Designing a minibinder against Natranaerovirga dihydrofolate reductase

The target is dihydrofolate reductase from Natranaerovirga: MIISHIVAIAKNNVIGKDNDIPWRIPGEQLRFKELTMNNTVIMGRKTYESLGRKLKGRDIIVISKTLEENNNQYRVAHTINKALEMSKGKDEVFIAGGGQLYKDTLHLADKLYITVLDDEIEGTIFYPKIDESQYNVTFEKYVTEAVIPYTYYTYERLNFY

The starting binder has this sequence: SEEEKEARRQAVLAMDLKSMAAMKDIKAKTNLPVEEKLKILLPIHEEIVIETFREHGVEEIDEDDYEMLVDIALSNARYMLR

Here is the predicted structure of the unmutated complex.
């Protein structure tokens, strides 16, 4: 099973800010849907609650020690290890944040789907530092014609086999 | 198909640019509170999404994508108008 991160970050590595919606990249939101459709997506409770809309066609697992199950919308796992166990039999599982979940799981990630906005955003939540010696960049696309330019990266962990 | 996916990506890029232009136009032509500007922008953004997808050969847009793209356009307009 491939364990993947999927994240959008600013040039200064910011993911987000409490109760604030930074500049949103429409193309990245479409890409997020395309990559995750019919797949399992694991996220923290705050990230799930911040979505503001249902993620149709995805199998959602929320990491929480206190949230009650809602099998029409999501399943609950108390730990990342349990969420990964619940995802066994899938080809790929996506970790979609927040910042602490990215930090706790980067060492497990086989792939990183990262979108980098070519702008700095004020915020308090950061994506963890990547040891780039452990990954190959297998995809890179600069989108210069966007309102604010951004780059898609895919990192794949060395010795992935 | 991959051709359909590329058409959607190009439509979204065009939609984002047109939505920004519409926001700048309303900002320049009016001295209204942000919430009133957003009320004017909503139907404009809705039309932009439909028109740009049609122009790129995507006659029907998934309702979920439509709602997402309009919401993003308004959210970005609010951010820029602050």
């Amino acid at each position: 099973m491939i364990i993947s991160h999927i994240v959008a970050i600013a040039k200064n590595n910011v993911i987000g800010k409490d109760n604030d919606i930074p500049w949103r990249i429409p193309g990245e939101q479409l890409r997020f849907k395309e990559l995750t459709m019919n797949n399992t997506v694991i996220m923290g409770r705050k990230t799930y609650e911040s979505l503001g809309r249902k993620l149709k066609g995805r199998d959602i697992i929320v990491i929480s020690k206190t949230l009650e199950e809602n099998n029409n919308q999501y399943r609950v796992a108390h730990t990342i290890n349990k969420a990964l166990e619940m995802s066994k039999g899938k080809d790929e599982v996506f970790i979609a944040g927040g910042g602490q979940l990215y930090k706790d799981t980067l060492h497990l990630a086989d792939k990183l789907y990262i979108t980098v906005l070519d702008d700095e955003i004020e915020g308090t939540i950061f994506y963890p530092k990547i040891d780039e010696s452990q990954y190959n960049v297998t995809f890179e696309k600069y989108v210069t014609e966007a309102v604010i330019p951004y780059t898609y990266y895919t990192y794949e962990r060395l010795n992935f086999y | 198909s991959e051709e359909e996916k590329e058409a959607r990506r190009q439509a979204v890029l065009a939609m984002d640019l047109k939505s920004m232009a519409a926001m700048k136009d309303i900002k320049a032509k009016t001295n209204l509170p942000v919430e009133e500007k957003l009320k004017i922008l909503l139907p404009i953004h809705e039309e932009i999404v439909i028109e740009t997808f049609r122009e790129h050969g995507v006659e029907e847009i998934d309702e979920d994508d439509y709602e997402m793209l309009v919401d993003i356009a308004l959210s970005n307009a609010r951010y820029m108008l602050r």

All structures here are modelled, and every effect on binding is a computational judgment of the modelled interface, not a measurement.

1. What happens with L13Y/D16Q? In the binder's first helix, L13 lies against the target's V143, E145 and A146, and D16 against its P26 and V147. This design is predicted to bind much worse, so the starting design remains the incumbent. Y13 exchanges A146 for the target's K141, while Q16 leaves V147 and hydrogen-bonds to the backbone of E145. The binder's L17 also loses V147, and its M20 loses the target's W23. The larger ring may shift the helix, though either mutation could be responsible.

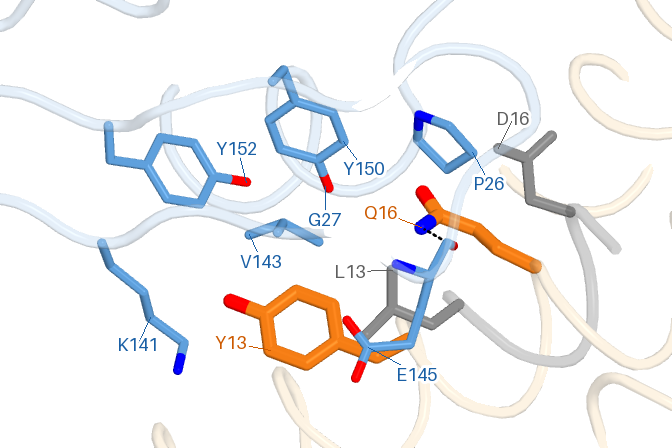
L13Y/D16Q is shown near the target's P26, K141, V143 and E145, with old side chains in gray, new ones in orange and target residues in blue. Only one of the repeated predictions is pictured each time, with dashes for its possible hydrogen bonds; the text goes by what most predictions agree on, which may be fewer bonds.

2. How does M20F fare, further along that helix, where methionine touches the target's W23 and V147? Predicted affinity is higher, and this design becomes the incumbent. F20 keeps only the contact with V147, so the gain does not come from reaching more residues. A rigid, nonpolar ring may fit this hydrophobic spot better than a flexible methionine.

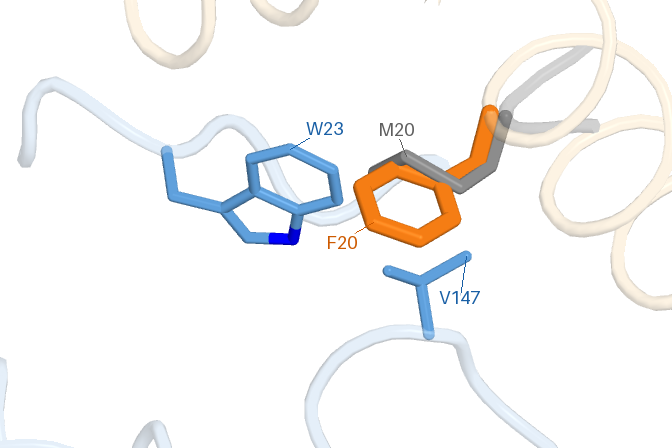
M20F is shown with the target's W23 and V147.

3. What does D16E/S19V do? The binder's D16 touches the target's P26 and V147 and hydrogen-bonds to the V147 backbone, while S19 has no lasting contact with the target. The pair is computed to be favorable and is carried forward. E16 retains P26 and V147 but now hydrogen-bonds to the target's W23, which the binder's M23 also comes to touch. V19 stays out of contact. Glutamate's longer reach is a plausible explanation, but an indirect effect of valine cannot be excluded.

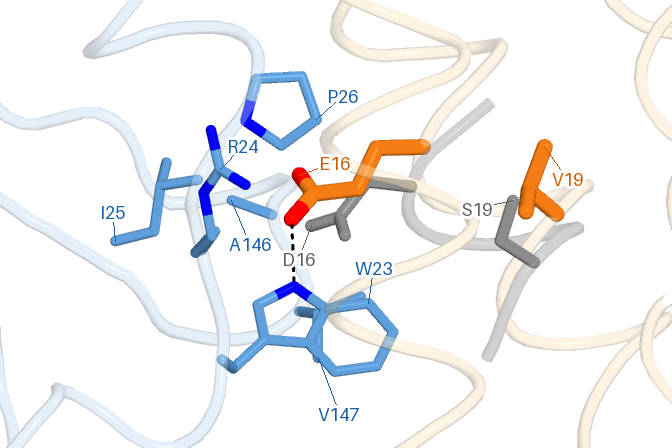
D16E/S19V is shown with the target's W23, P26, A146 and V147.

4. What follows from E67S, in the binder's third helix, where glutamate forms a salt bridge with the target's K56? Predicted affinity is essentially unchanged, and the incumbent stays. S67 hydrogen-bonds to the target's R53 instead. Either the new bond compensates or the salt bridge contributes little, as is common for charge pairs exposed to water.

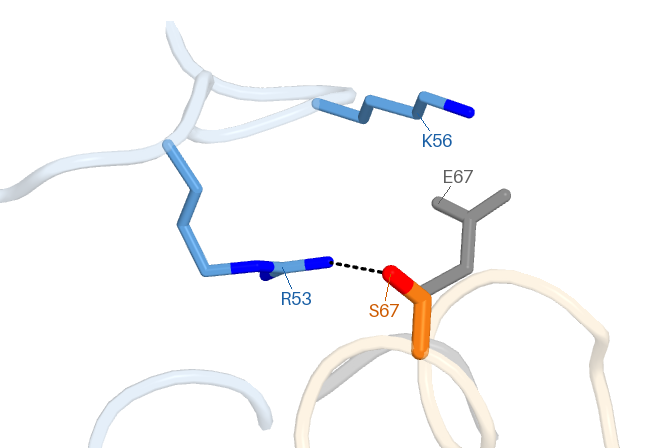
E67S is shown with the target's R53 and K56.

5. How does the binder respond to R9F/E16A? Its R9 forms a salt bridge with the target's E34, and its E16 hydrogen-bonds to the target's W23 while touching P26 and V147. The pair is predicted to weaken binding greatly and is dropped. F9 turns toward the target's G27, V143 and Y152, and A16 keeps only P26. The new nonpolar contacts apparently cannot make up for what is lost, although this design does not separate the two mutations.

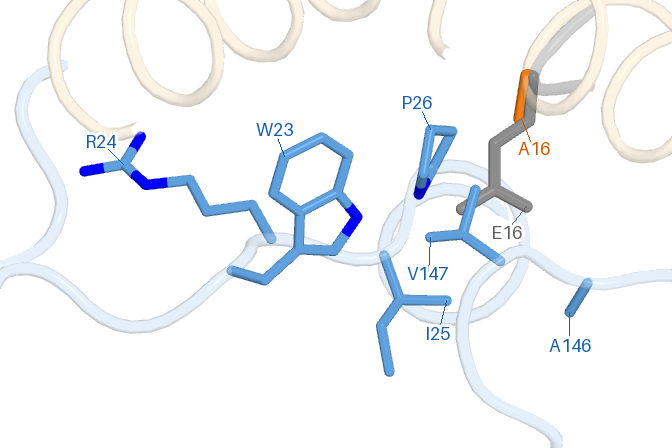
E16A is shown with the target's W23, P26, A146 and V147.

6. And what of Y79V, near the end of the third helix, where tyrosine rests against the target's P22? The design is predicted to bind about as well as the incumbent, which is retained. V79 only grazes P22, but the binder's M80 gains contact with the target's W23, and its E67 pairs with the target's R53. The aromatic ring seems dispensable here.

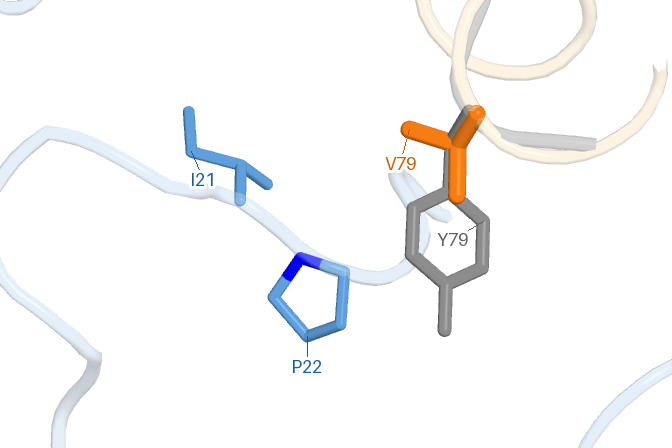
Y79V is shown with the target's I21 and P22.

7. Where does L13Y/N76D lead? The binder's L13 touches the target's V143, while its N76 lies against the target's W23 and R24 and hydrogen-bonds to the R24 backbone. Predicted affinity is far lower, and neither mutation is kept. Y13 adds the target's E145, but D76 retains only W23, and the binder's E16 loses its hydrogen bond to W23. Aspartate lacks asparagine's side-chain donor, which could explain the lost backbone bond. Both designs carrying Y13 also fare badly, casting suspicion on it without isolating it.

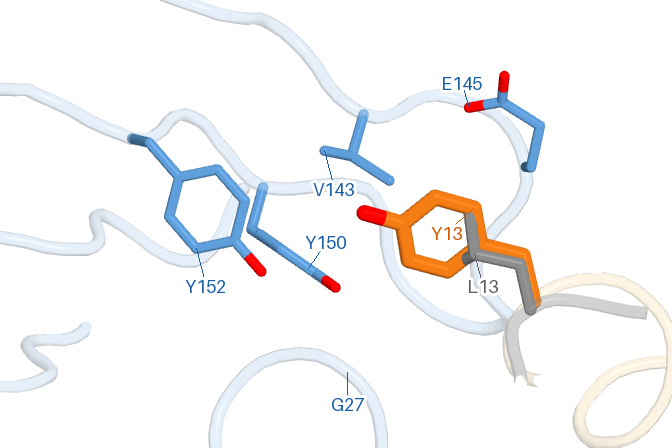
L13Y is shown with the target's V143, E145, Y150 and Y152.

8. What is the effect of V12W/D65G? The binder's V12 sits against the target's P26 and L30, and its D65 makes a salt bridge with the target's K33. The computed effect is about neutral, so the incumbent holds. W12 touches the same residues as valine, G65 is scarcely in contact with K33, and the binder's R8 and R9 now reach L30. Both positions may be tolerant, or a gain at one may hide a loss at the other.

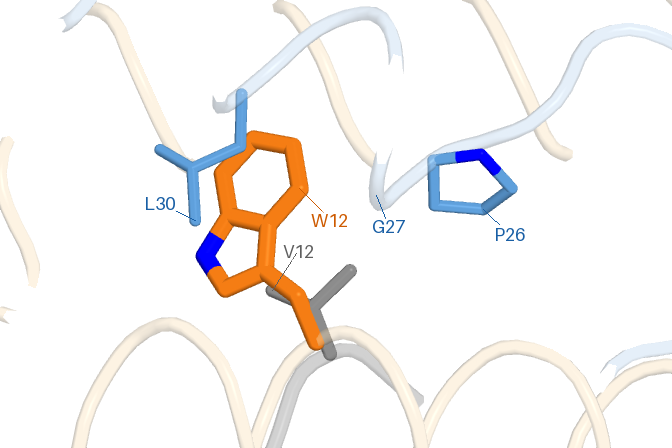
V12W is shown with the target's P26, G27 and L30.

9. What comes of R8N/D71L, given that the binder's R8 only brushes the target's L30 and its D71 forms a salt bridge with the target's R24? Predicted binding hardly moves, and the pair is not adopted. N8 remains marginal, L71 lies against the target's R53, and the binder's S75 picks up a hydrogen bond to R24. These substitute contacts may offset the lost salt bridge.

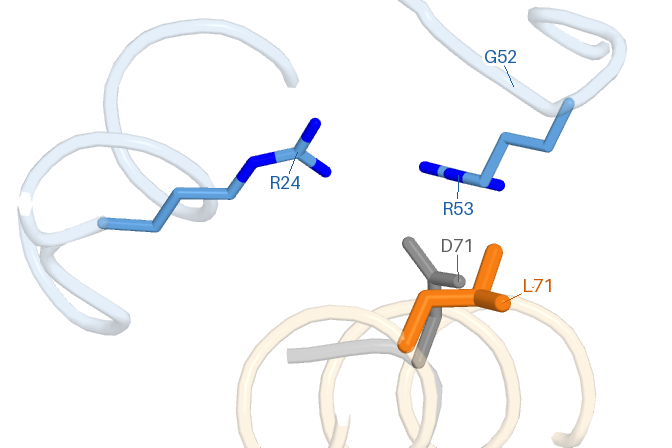
D71L is shown with the target's R24, G52 and R53.

10. How about R8A alone, which shortens the binder arginine that skims the target's L30? Predicted affinity stays about level, leaving the incumbent in place. A8 has just as little contact with L30. With asparagine and alanine giving similar results, this side chain probably contributes little to the interface.

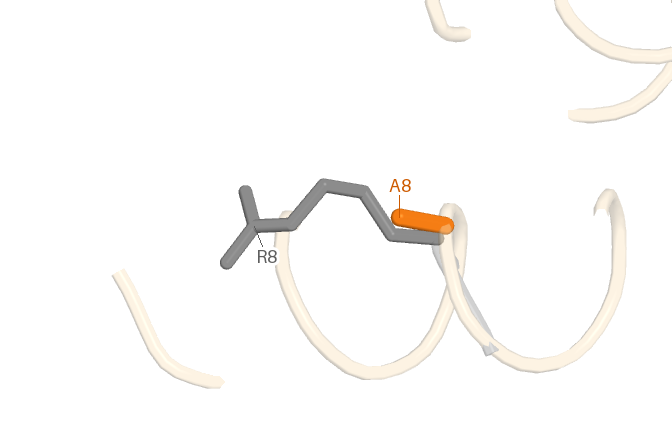
R8A is shown, with no target residue close enough to be drawn.

11. What does R9Y/I72W bring? The binder's R9 is paired with the target's E34, and its I72 nestles against the target's R24, P26 and Q29. The combination is computed to be strongly unfavorable and is set aside. Y9 touches the target's L30, R31 and E34, with a hydrogen bond to E34 in place of the salt bridge. W72 hydrogen-bonds to the R24 backbone but loses Q29. The missing charge, the bulk of tryptophan or both may outweigh the new bonds.

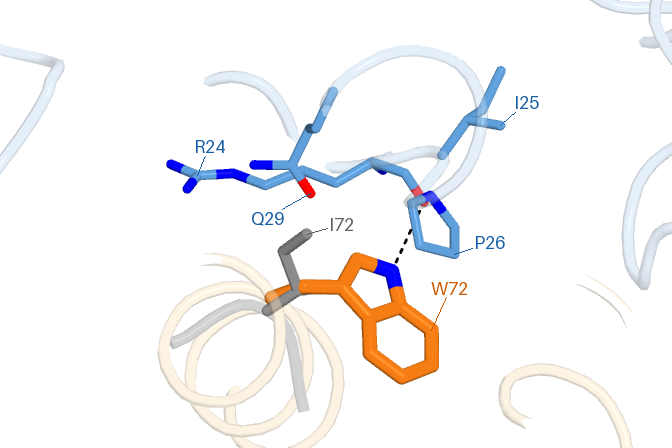
I72W is shown with the target's R24, I25, P26 and Q29.

12. What happens when R9W alone replaces the binder's partner for the target's E34? This design is predicted to bind far worse, and the incumbent stays. W9 leaves E34 for the target's K141, V143 and Y152. Here the penalty belongs to position 9. Phenylalanine, tyrosine and tryptophan all appear in much poorer designs and all remove the salt bridge, which suggests that the charge matters, though a ring may also fit badly.

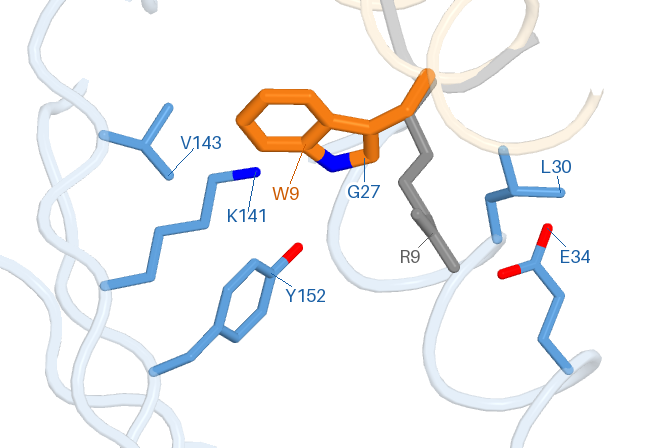
R9W is shown with the target's E34, K141, V143 and Y152.

13. How does M15Q/Y79L play out, where the binder's M15 touches the target's P26 and its Y79 touches the target's P22? The pair is predicted to strengthen binding and becomes the incumbent. Q15 largely withdraws from P26, while L79 holds P22 and adds the target's W23, as does the binder's M80. The hydrogen bond from the binder's E16 moves from W23 to the backbone of the target's V147. Better nonpolar enclosure of W23 could explain the gain, but M15Q may contribute too.

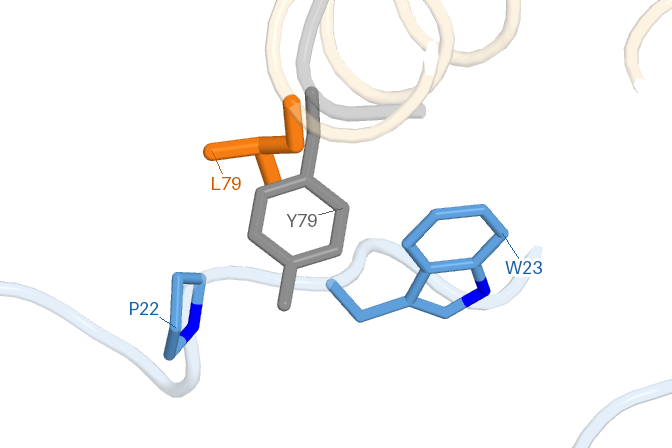
Y79L is shown with the target's P22 and W23.

14. What does M68F do in the third helix, where methionine lies against the target's Q29 and L30? Predicted affinity is much the same, so the incumbent keeps its methionine. F68 touches the same residues. Elsewhere the binder's R9 gains L30, while its M23 loses the target's W23 and its L79 loses P22. The site appears to accept either nonpolar side chain without rewarding the ring.

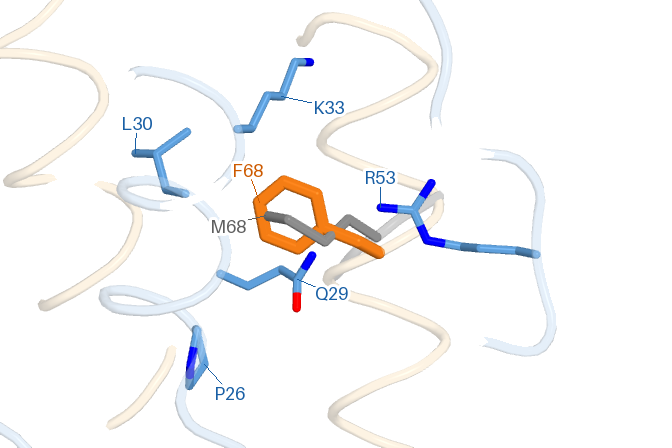
M68F is shown with the target's Q29, L30, K33 and R53.

15. And L79V, which shortens the binder leucine touching the target's P22 and W23? It is computed to be roughly neutral and is not carried forward. V79 gives up P22 but keeps W23, and the binder's S75 comes to touch the target's R24. Since valine has now matched both tyrosine and leucine, position 79 looks permissive, a further reason not to credit the earlier gain to leucine alone.

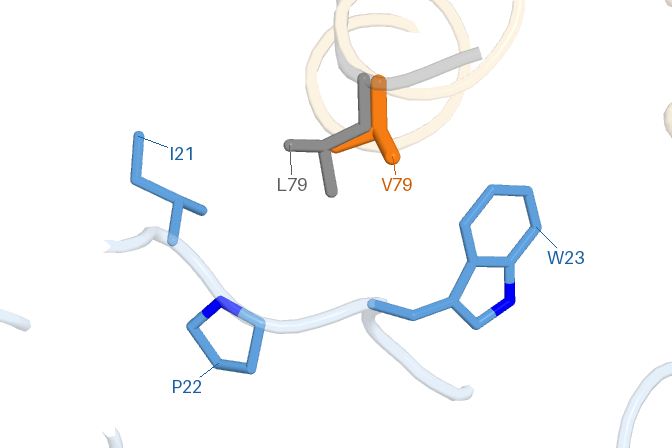
L79V is shown with the target's I21, P22 and W23.

16. What is the result of K5F, near the binder's N-terminus, where lysine makes only glancing contact with the target's E34? No real change in binding is predicted, and the incumbent stands. F5 is equally peripheral, which probably explains why its chemistry matters so little. The binder's E16 loses its hydrogen bond to the target's V147 backbone without evident cost.

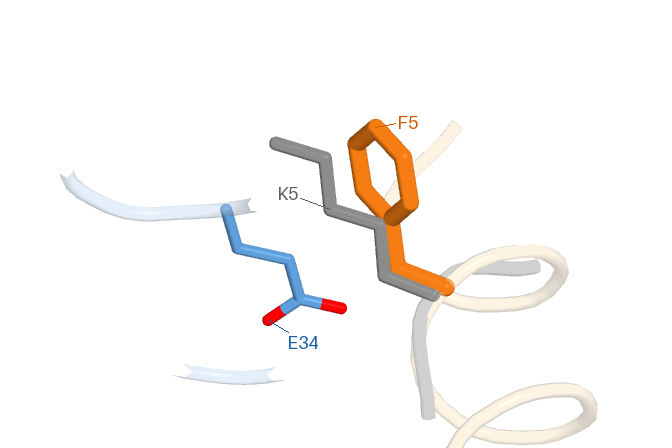
K5F is shown with the target's E34.

The best design overall is design 13, which carries M15Q/D16E/S19V/M20F/Y79L and is predicted to bind much better than the starting binder, with a confidently modelled interface: SEEEKEARRQAVLAQELKVFAAMKDIKAKTNLPVEEKLKILLPIHEEIVIETFREHGVEEIDEDDYEMLVDIALSNARLMLR

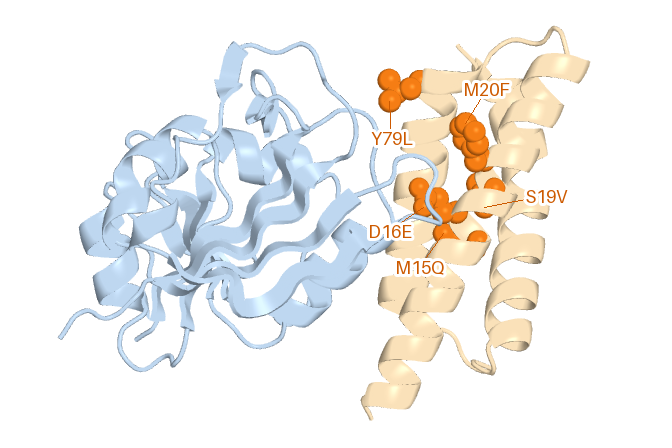
The final complex is shown with the target in pale blue, the binder in pale orange and the side chains that differ from the start as orange spheres.

What, then, does this target want from a binder? The predictions favor nonpolar side chains around the target's W23 and V147: phenylalanine at binder position 20, supported by L17, M23, M80 and leucine or valine at 79. They most clearly favor keeping the binder's R9 opposite the target's E34. Glutamate at binder position 16, spanning the target's P26 and V147, also looks useful, though it is never tested alone.

On evidence from paired mutations, the predictions favor retaining the binder's L13 against the target's V143, its I72 against R24, P26 and Q29, and its N76 as a hydrogen-bond partner for the R24 backbone. The binder's acidic D62, D64, D65 and E67 complement the target's K33, R53 and K56, although designs lacking D65 or E67 hold their predicted affinity. Binder positions 5 and 8 appear forgiving, and 68 accepts methionine or phenylalanine.

The predictions argue against aromatic rings at binder position 9 and, less certainly, against tyrosine at 13, glutamine or alanine at 16, tryptophan at 72 and aspartate at 76.